# A minibinder on the helical face of a YecA family protein

The binder covers a stretch of helices and neighboring loops on a YecA family protein from Methylococcaceae, where aliphatic side chains and tyrosines lie among many aspartates and glutamates. It is a minibinder of 63 residues, with a long first helix and a shorter second one.

Target sequence: MIYQTIDQTLREQGAEVTAAEAHGIATGMLCVDVRASQSNWLDELFGEGSAASGGNVVLGDLFEQTRSLLTDDDYTFDLMLPDVDEENLSEAVEAMRDWCQGFLFGIGFSQSSSNWTGDVGEIVKDIVEITKLEAISDDDDSEEGQEAFAEIQEYLRVAVQLIRTELSGSISRTTH

Starting binder sequence: VREHLSPGDAAWRLRVIADRREGLVRRILRRIARERIARRVARGLPARPSPDLQYLLDFWFSR

Predicted structure:
């Protein structure tokens, strides 16, 4: 529902990213800096200086909702993924790969010195491993496969909150 | 899990990650719960997790 709306908006504006990847980027940027601007996020989605970087209410609302949910004490943040009960597992896993790719980009993983340590470092390694899953040619309808996906999704929800707490709420050692 | 999943399947690889990280997830959740409960107490709320956090605690620690 909201996934399809965001995904359609991205396609209509000419972006080459899915809703999952776009949300992953936003989440990563906001984990590093809660004051990250939606204009910088839109520039990443559409290219710097594109006409689509301004005036889009739907995408702007998504970015501000993400900021709000990440800082909320109610622990309601969740990943922007398609509904797994309507689609096969392979589509859901591909979206999770997309989200993880966006998240790593958003936290600056590829452009920062590699000093991810402790629990954050363990989580980042797992996220990198998820982005390296092979092409999804077949789905697994088994209860075990569905359970594994759900557990990883819940793990990532927990992981994002820890990463945000460690990167944005503590020492500004890696702040630009 | 071994009889229904083939090595190389994305679901199988996710299962491997999930099994490997149960201890990490529980440790992270204990830390998060401690921090969230402390913040609730500082605001005058009861010393217990929010309903959504309680659900995650029950999910990971009742297994």
């Amino acid at each position: 529902m909201i996934y399809q709306t965001i995904d359609q908006t991205l396609r209509e504006q000419g972006a080459e990213v899915t809703a999952a990847e776009a949300h992953g980027i936003a989440t990563g940027m906001l984990c590093v800096d809660v004051r990250a601007s939606q204009s910088n996020w839109l520039d990443e989605l559409f290219g710097e200086g594109s006409a689509a970087s301004g005036g889009n209410v739907v995408l702007g609302d998504l970015f501000e909702q993400t900021r709000s949910l990440l800082t909320d004490d109610d622990y309601t943040f969740d990943l922007m993924l398609p509904d797994v009960d309507e689609e096969n597992l392979s589509e859901a896993v591909e979206a999770m790969r997309d989200w993880c790719q966006g998240f790593l980009f958003g936290i600056g993983f590829s452009q920062s010195s590699s000093n991810w340590t402790g629990d954050v470092g363990e989580i980042v390694k797992d996220i990198v491993e998820i982005t390296k899953l092979e092409a999804i040619s077949d789905d697994d309808d088994s209860e075990e496969g569905q359970e594994a996906f759900a557990e990883i999704q819940e793990y990532l929800r927990v992981a994002v909150q820890l990463i945000r707490t460690e990167l944005s709420g503590s020492i500004s050692r890696t702040t630009h | 899990v071994r009889e229904h999943l083939s090595p190389g399947d994305a679901a199988w690889r996710l299962r491997v990650i999930a099994d490997r990280r149960e201890g990490l997830v529980r440790r992270i959740l204990r830390r998060i719960a401690r921090e969230r409960i402390a913040r609730r107490v500082a605001r005058g709320l009861p010393a217990r997790p929010s309903p959504d956090l309680q659900y995650l605690l029950d999910f990971w620690f009742s297994r």

All structures and binding effects described here are computed, and none is measured. Each mutant is made from, and compared with, the best design so far, called the incumbent. Replacements are always in the binder, and residues numbered above 63 belong to the target.

## The long helix and the loop before it

The first mutant, R to Q at position 13, is predicted to bind more weakly. In the starting design, R13 rests against target L133, probably using the hydrocarbon part of its side chain. The shorter glutamine may cover that leucine less well, although the mutant cannot be placed reliably on the target.

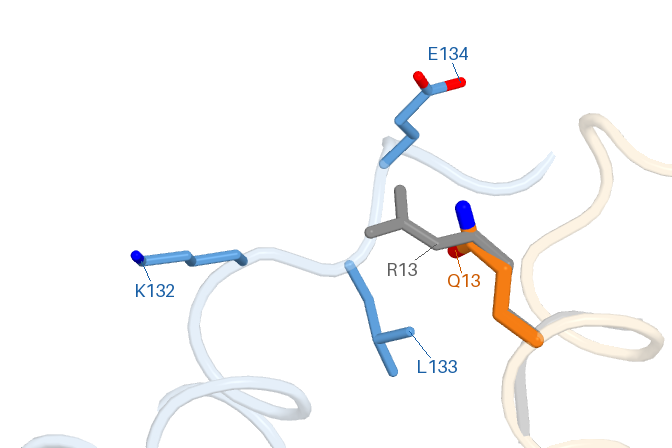
R to Q at position 13 near target K132, L133 and E134, with the old side chain gray, the new one orange and target residues blue. Each close-up shows one of several predicted models, with close polar atoms joined by dashes; the discussion ignores those that don't recur across predictions.

V to L at position 1 leaves predicted binding about the same. Neither residue keeps a steady contact with the target from this end of the chain, and valine stays.

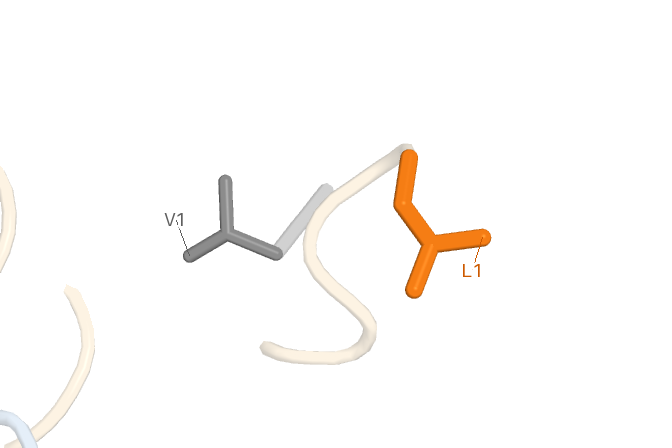
V to L at position 1, with the old binder laid onto the new pose and no target residue close enough to draw.

R to Y at position 15 is computed to be unfavorable. The arginine, on the long helix, lies against target A148 and forms a salt bridge with E151. A rigid aromatic ring may be hard to accommodate so near the target helix, but the mutant's pose is too uncertain to show this.

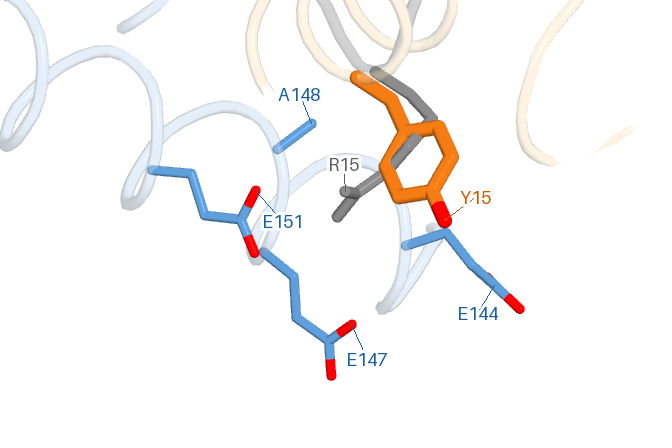
R to Y at position 15, beside target E144, E147, A148 and E151.

Farther along the helix, V to D at position 25 is predicted to diminish binding. Valine presses against target Y155, while the aspartate mutant has no dependable pose. A likely cost is stripping water from a carboxylate at a site suited to nonpolar contact.

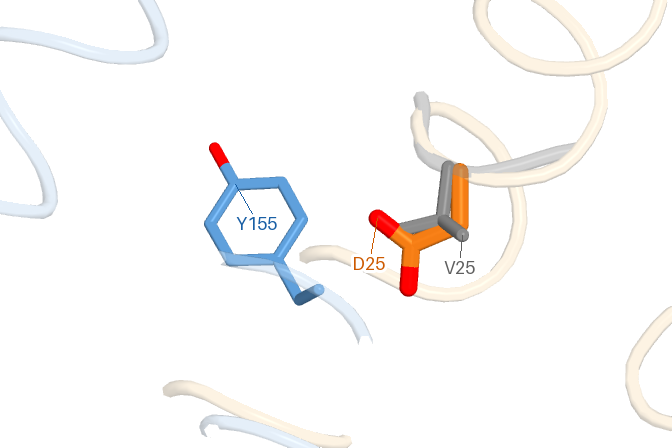
V to D at position 25, beside target Y155.

With R to P at position 43, the binder is predicted to bind far more weakly. The replacement removes the arginine that pairs with target D73, and no clear binding arrangement emerges. Proline also lacks the amide hydrogen used in helical hydrogen bonds, so a disturbed helix may matter more than the lost charge.

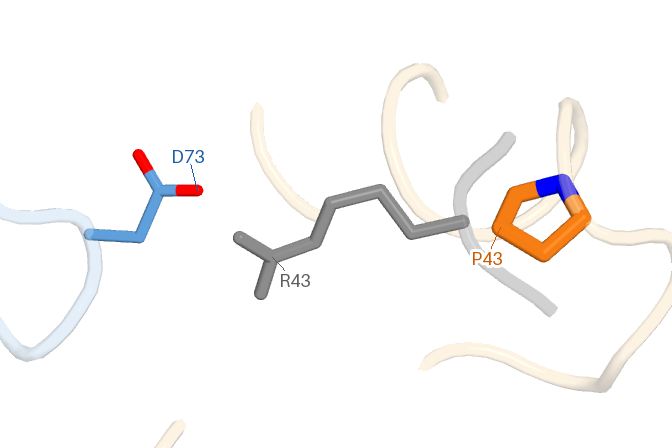
R to P at position 43 near target D73, with the mutant laid onto the earlier design's pose.

A double mutant, A to L at position 18 and R to L at position 27, is predicted to bind more weakly. In the incumbent, A18 sits against target I152 and R27 forms a salt bridge with D119. Crowding at the first site and a lost charge pair at the second are both plausible, but the pose is uncertain and the effects cannot be separated. The starting design remains the incumbent.

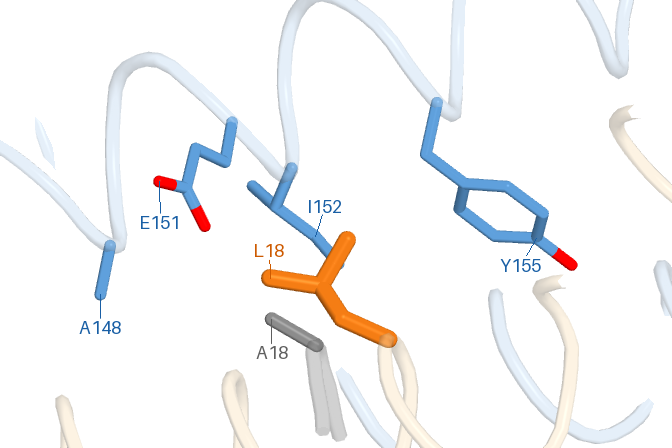
A to L at position 18, among target A148, E151, I152 and Y155.

## Along the target helix from E144 to E166

Together, S to R at position 6 and I to F at position 32 are predicted to boost binding, and both are carried forward. Position 6, in a loop, has no lasting target contact before or after. Where I32 touches only target Y75, F32 also reaches Q161 and L162. Nearby, binder R36 trades its hydrogen bond to Q161 for a salt bridge with D73 and packing against D73 and Y75. The contacts suggest that the ring fills space between target loop and helix, but neither replacement is tested alone.

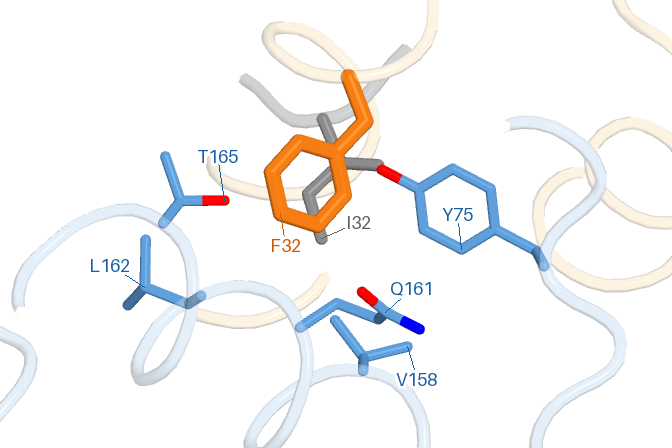
I to F at position 32, among target Y75, V158, Q161, L162 and T165.

R to V at position 15 is predicted to diminish binding. Valine keeps the contact with target A148 but gives up the salt bridges that arginine now makes with E147 and E151. Binder L14 also loses touch with target F149, and L56 with Y75. Valine branches next to the backbone and suits helices poorly, which may unsettle the surrounding packing.

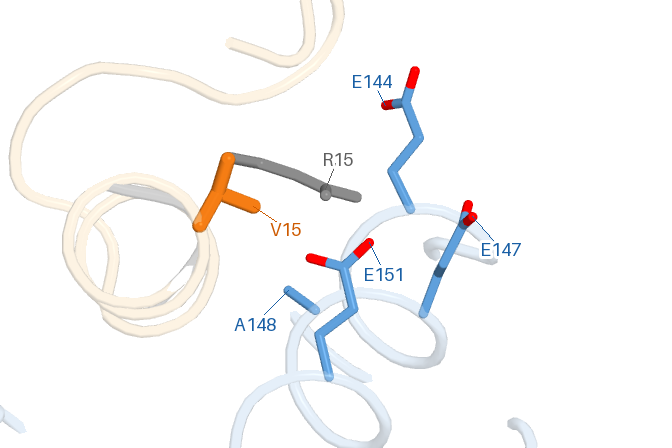
R to V at position 15, beside target E144, E147, A148 and E151.

R to K at position 31 is computed to be roughly neutral, so arginine stays. Lysine keeps the charge on the long helix but does not maintain the salt bridge with target E166, while binder L56 gains contact with R157. That bridge seems to contribute little.

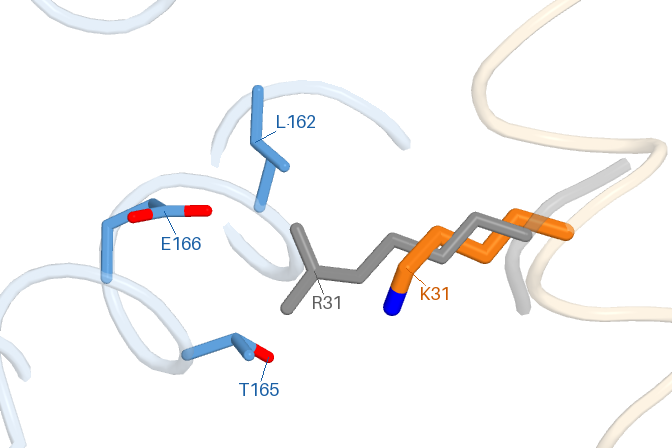
R to K at position 31, near target L162, T165 and E166.

On the second helix, F to N at position 59 makes little difference to predicted binding and is not kept. The ring's packing against target E151 and E154 gives way to a hydrogen bond with E154. Binder L56 and W60 also gain interactions with E154, while L56 leaves V158 and R36 leaves Y75. Gains and losses may roughly cancel.

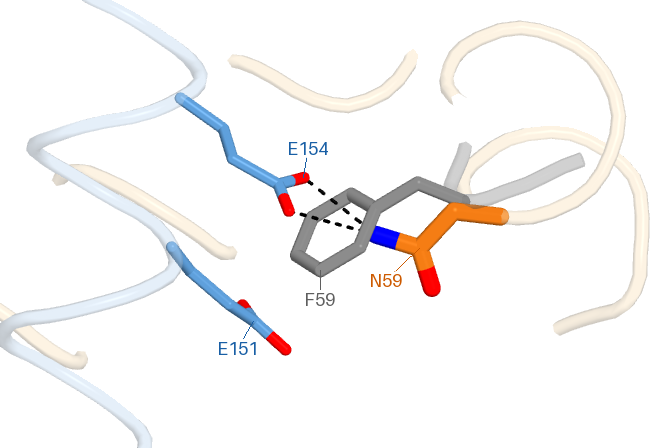
F to N at position 59, beside target E151 and E154.

The mutant with R to A at position 15 is predicted to bind more tightly and becomes the incumbent. Alanine only grazes target A148, the salt bridges with E147 and E151 disappear, and binder A18 shifts from I152 to E151. These contacts do not explain the gain. Since tyrosine and valine both fare worse than arginine here, the site may favor a residue that is both small and a good helix former.

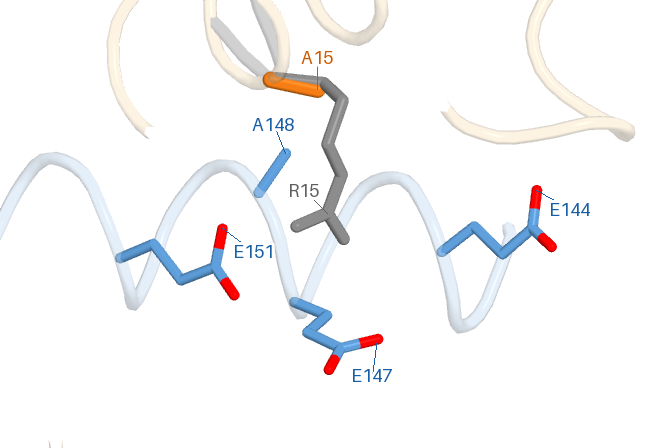
R to A at position 15, beside target E144, E147, A148 and E151.

Predicted binding is essentially unchanged by H to R at position 4, in the opening loop. Histidine lies against target E144 and makes hydrogen bonds to it, including through the backbone. Arginine keeps the packing and substitutes a salt bridge, apparently an even exchange, and histidine is retained.

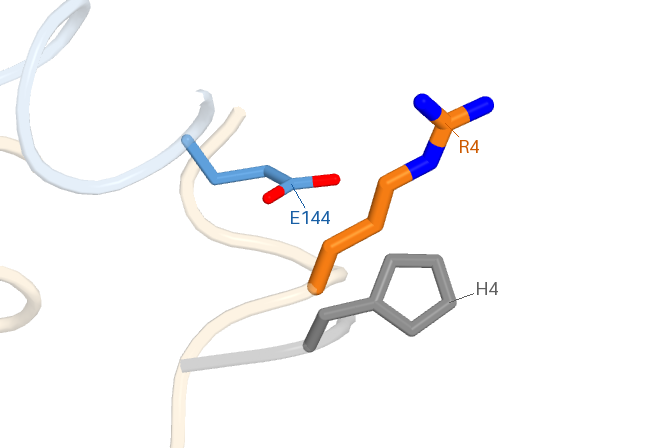
H to R at position 4, beside target E144.

V to Y at position 25 is computed to be strongly unfavorable. Valine now nestles against both target Y155 and V158, whereas the tyrosine mutant finds no convincing placement. Taken with the aspartate result, this suggests a site that needs a compact, nonpolar side chain.

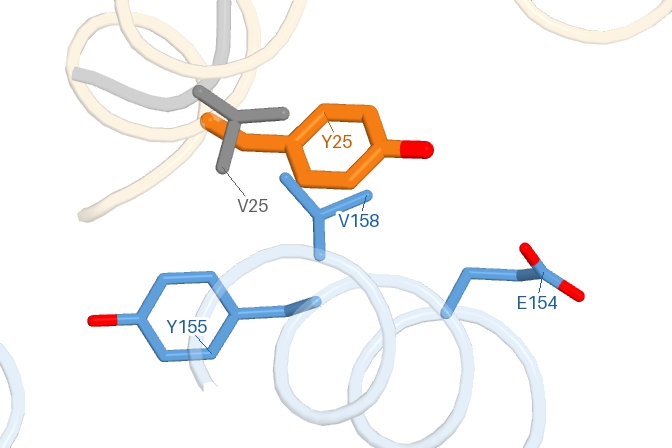
V to Y at position 25, near target E154, Y155 and V158.

## The target loop around D73 and the helix around D126

R to N at position 36 is predicted to boost binding greatly, and this mutant takes over as incumbent. Both residues hydrogen-bond to the backbone of target D73 and lie against Y75. Asparagine makes a further hydrogen bond to D73 in place of arginine's packing there, and binder L56 gains contact with R157. The short amide may fit this loop with less loss of freedom. It may also ease the repulsion from target R164, which lies near R36 in the starting design.

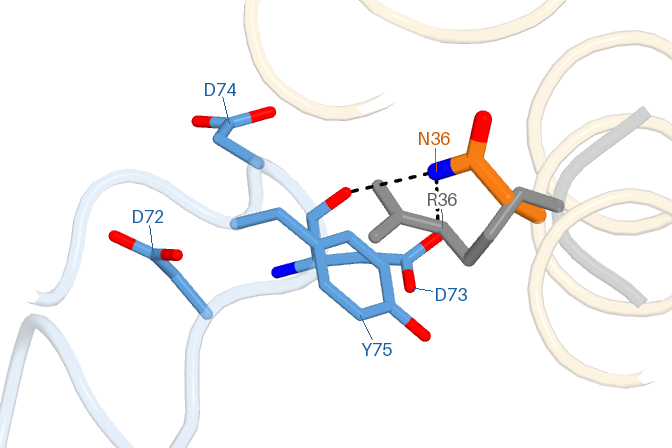
R to N at position 36, beside target D72, D73, D74 and Y75.

A large loss of binding is predicted for I to K at position 17. Isoleucine reaches from the long helix to target D126, E129, I152 and Y155, but lysine holds no steady contact, and binder H4 loses its hydrogen bonds to E144. Despite the adjacent acids, the site appears to need nonpolar bulk more than positive charge.

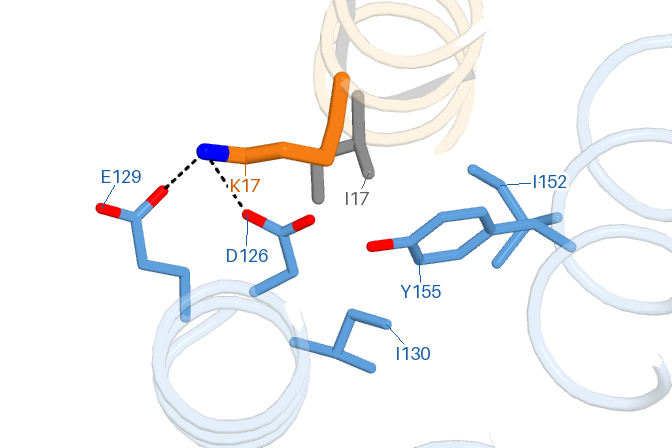
I to K at position 17, among target D126, E129, I130, I152 and Y155.

One helical turn away, R to M at position 21 is predicted to diminish binding sharply. Arginine lies along target E122, D126 and Y155 and forms salt bridges with both acids. Methionine touches D126, I152 and Y155 but cannot pair charges, and binder I17 loses contact with Y155. Packing alone seems insufficient here, and R21 stays.

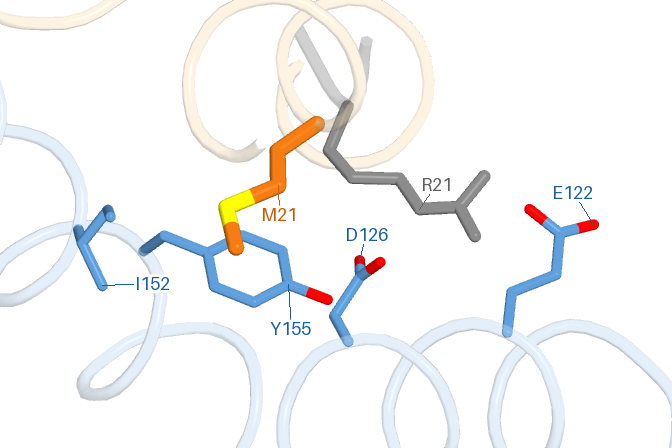
R to M at position 21, among target E122, D126, I152 and Y155.

## The flanks near target T76 and L133

D to S at position 52, on the second helix, has no appreciable effect on predicted binding. Aspartate touches target T76. Serine keeps that contact, adds packing against Y75, and hydrogen-bonds to the Y75 backbone and to R157. These bonds may merely replace bonds to water, and the incumbent stands.

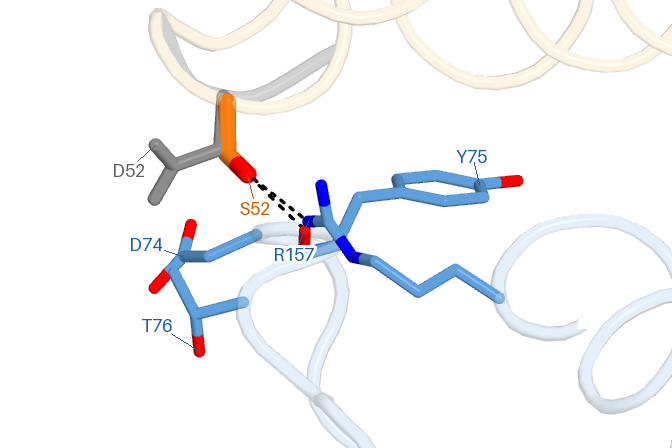
D to S at position 52, near target D74, Y75, T76 and R157.

Near the start of the long helix, A to L at position 10 is computed to be unfavorable. Alanine meets target L133, and leucine extends to L89 and V93 as well. However, binder H4 loses its backbone hydrogen bond to E144, I17 leaves Y155, and A18 leaves E151. The added bulk may nudge the helix away from its other partners.

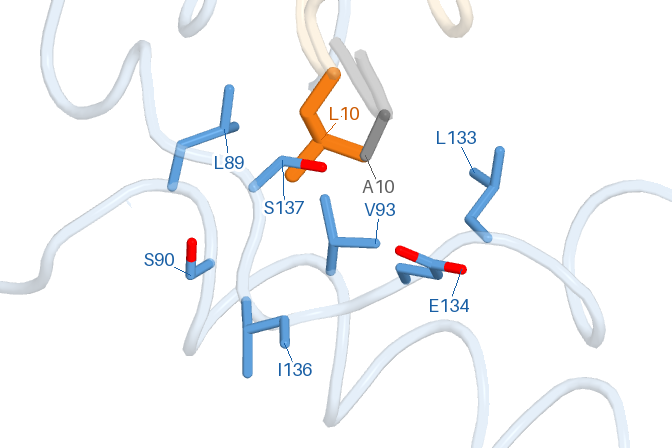
A to L at position 10, with nearby target residues including L89, V93 and L133.

## The interface as a whole

The best design overall carries S to R at position 6, R to A at position 15, I to F at position 32 and R to N at position 36. It is predicted to bind far more tightly than the starting design, and its interface is modelled with confidence.

Final binder sequence: VREHLRPGDAAWRLAVIADRREGLVRRILRRFARENIARRVARGLPARPSPDLQYLLDFWFSR

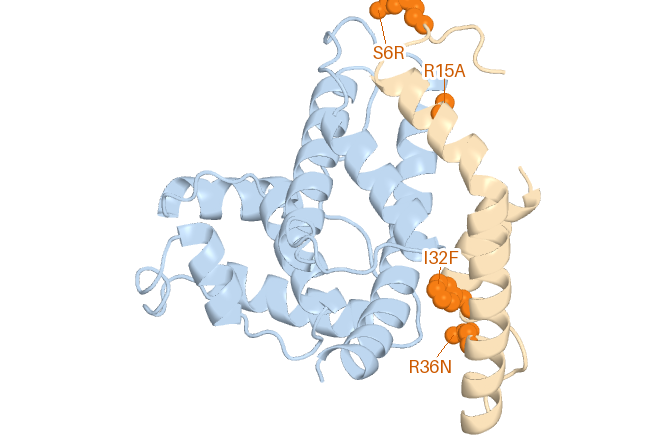
The final complex, with the target pale blue, the binder pale orange and side chains that differ from the start as orange spheres.

The predictions favor a long, unbroken helix that lays a nonpolar stripe along the target. Binder L14 and I17 cover the region around target I152, a compact V25 meets Y155 and V158, and I28 and L29 continue the stripe. Beside it, position 21 favors arginine, which pairs with E122 and D126. At the target loop, the favored combination is a short amide at position 36 for D73 and an aromatic ring at position 32 for Y75, though the ring is tested only alongside R6. Position 15 does best with alanine, and positions 10 and 13 with their original alanine and arginine. Positions 1, 4, 31, 52 and 59 tolerate the replacements tried without predicted gain.

The predictions disfavor charge at positions 17 and 25, large side chains at 10 and 25, tyrosine or valine at 15, loss of charge at 21, and proline within the helix. Although this surface is acidic, the fit of each side chain appears to matter more than simply placing a positive charge near a carboxylate.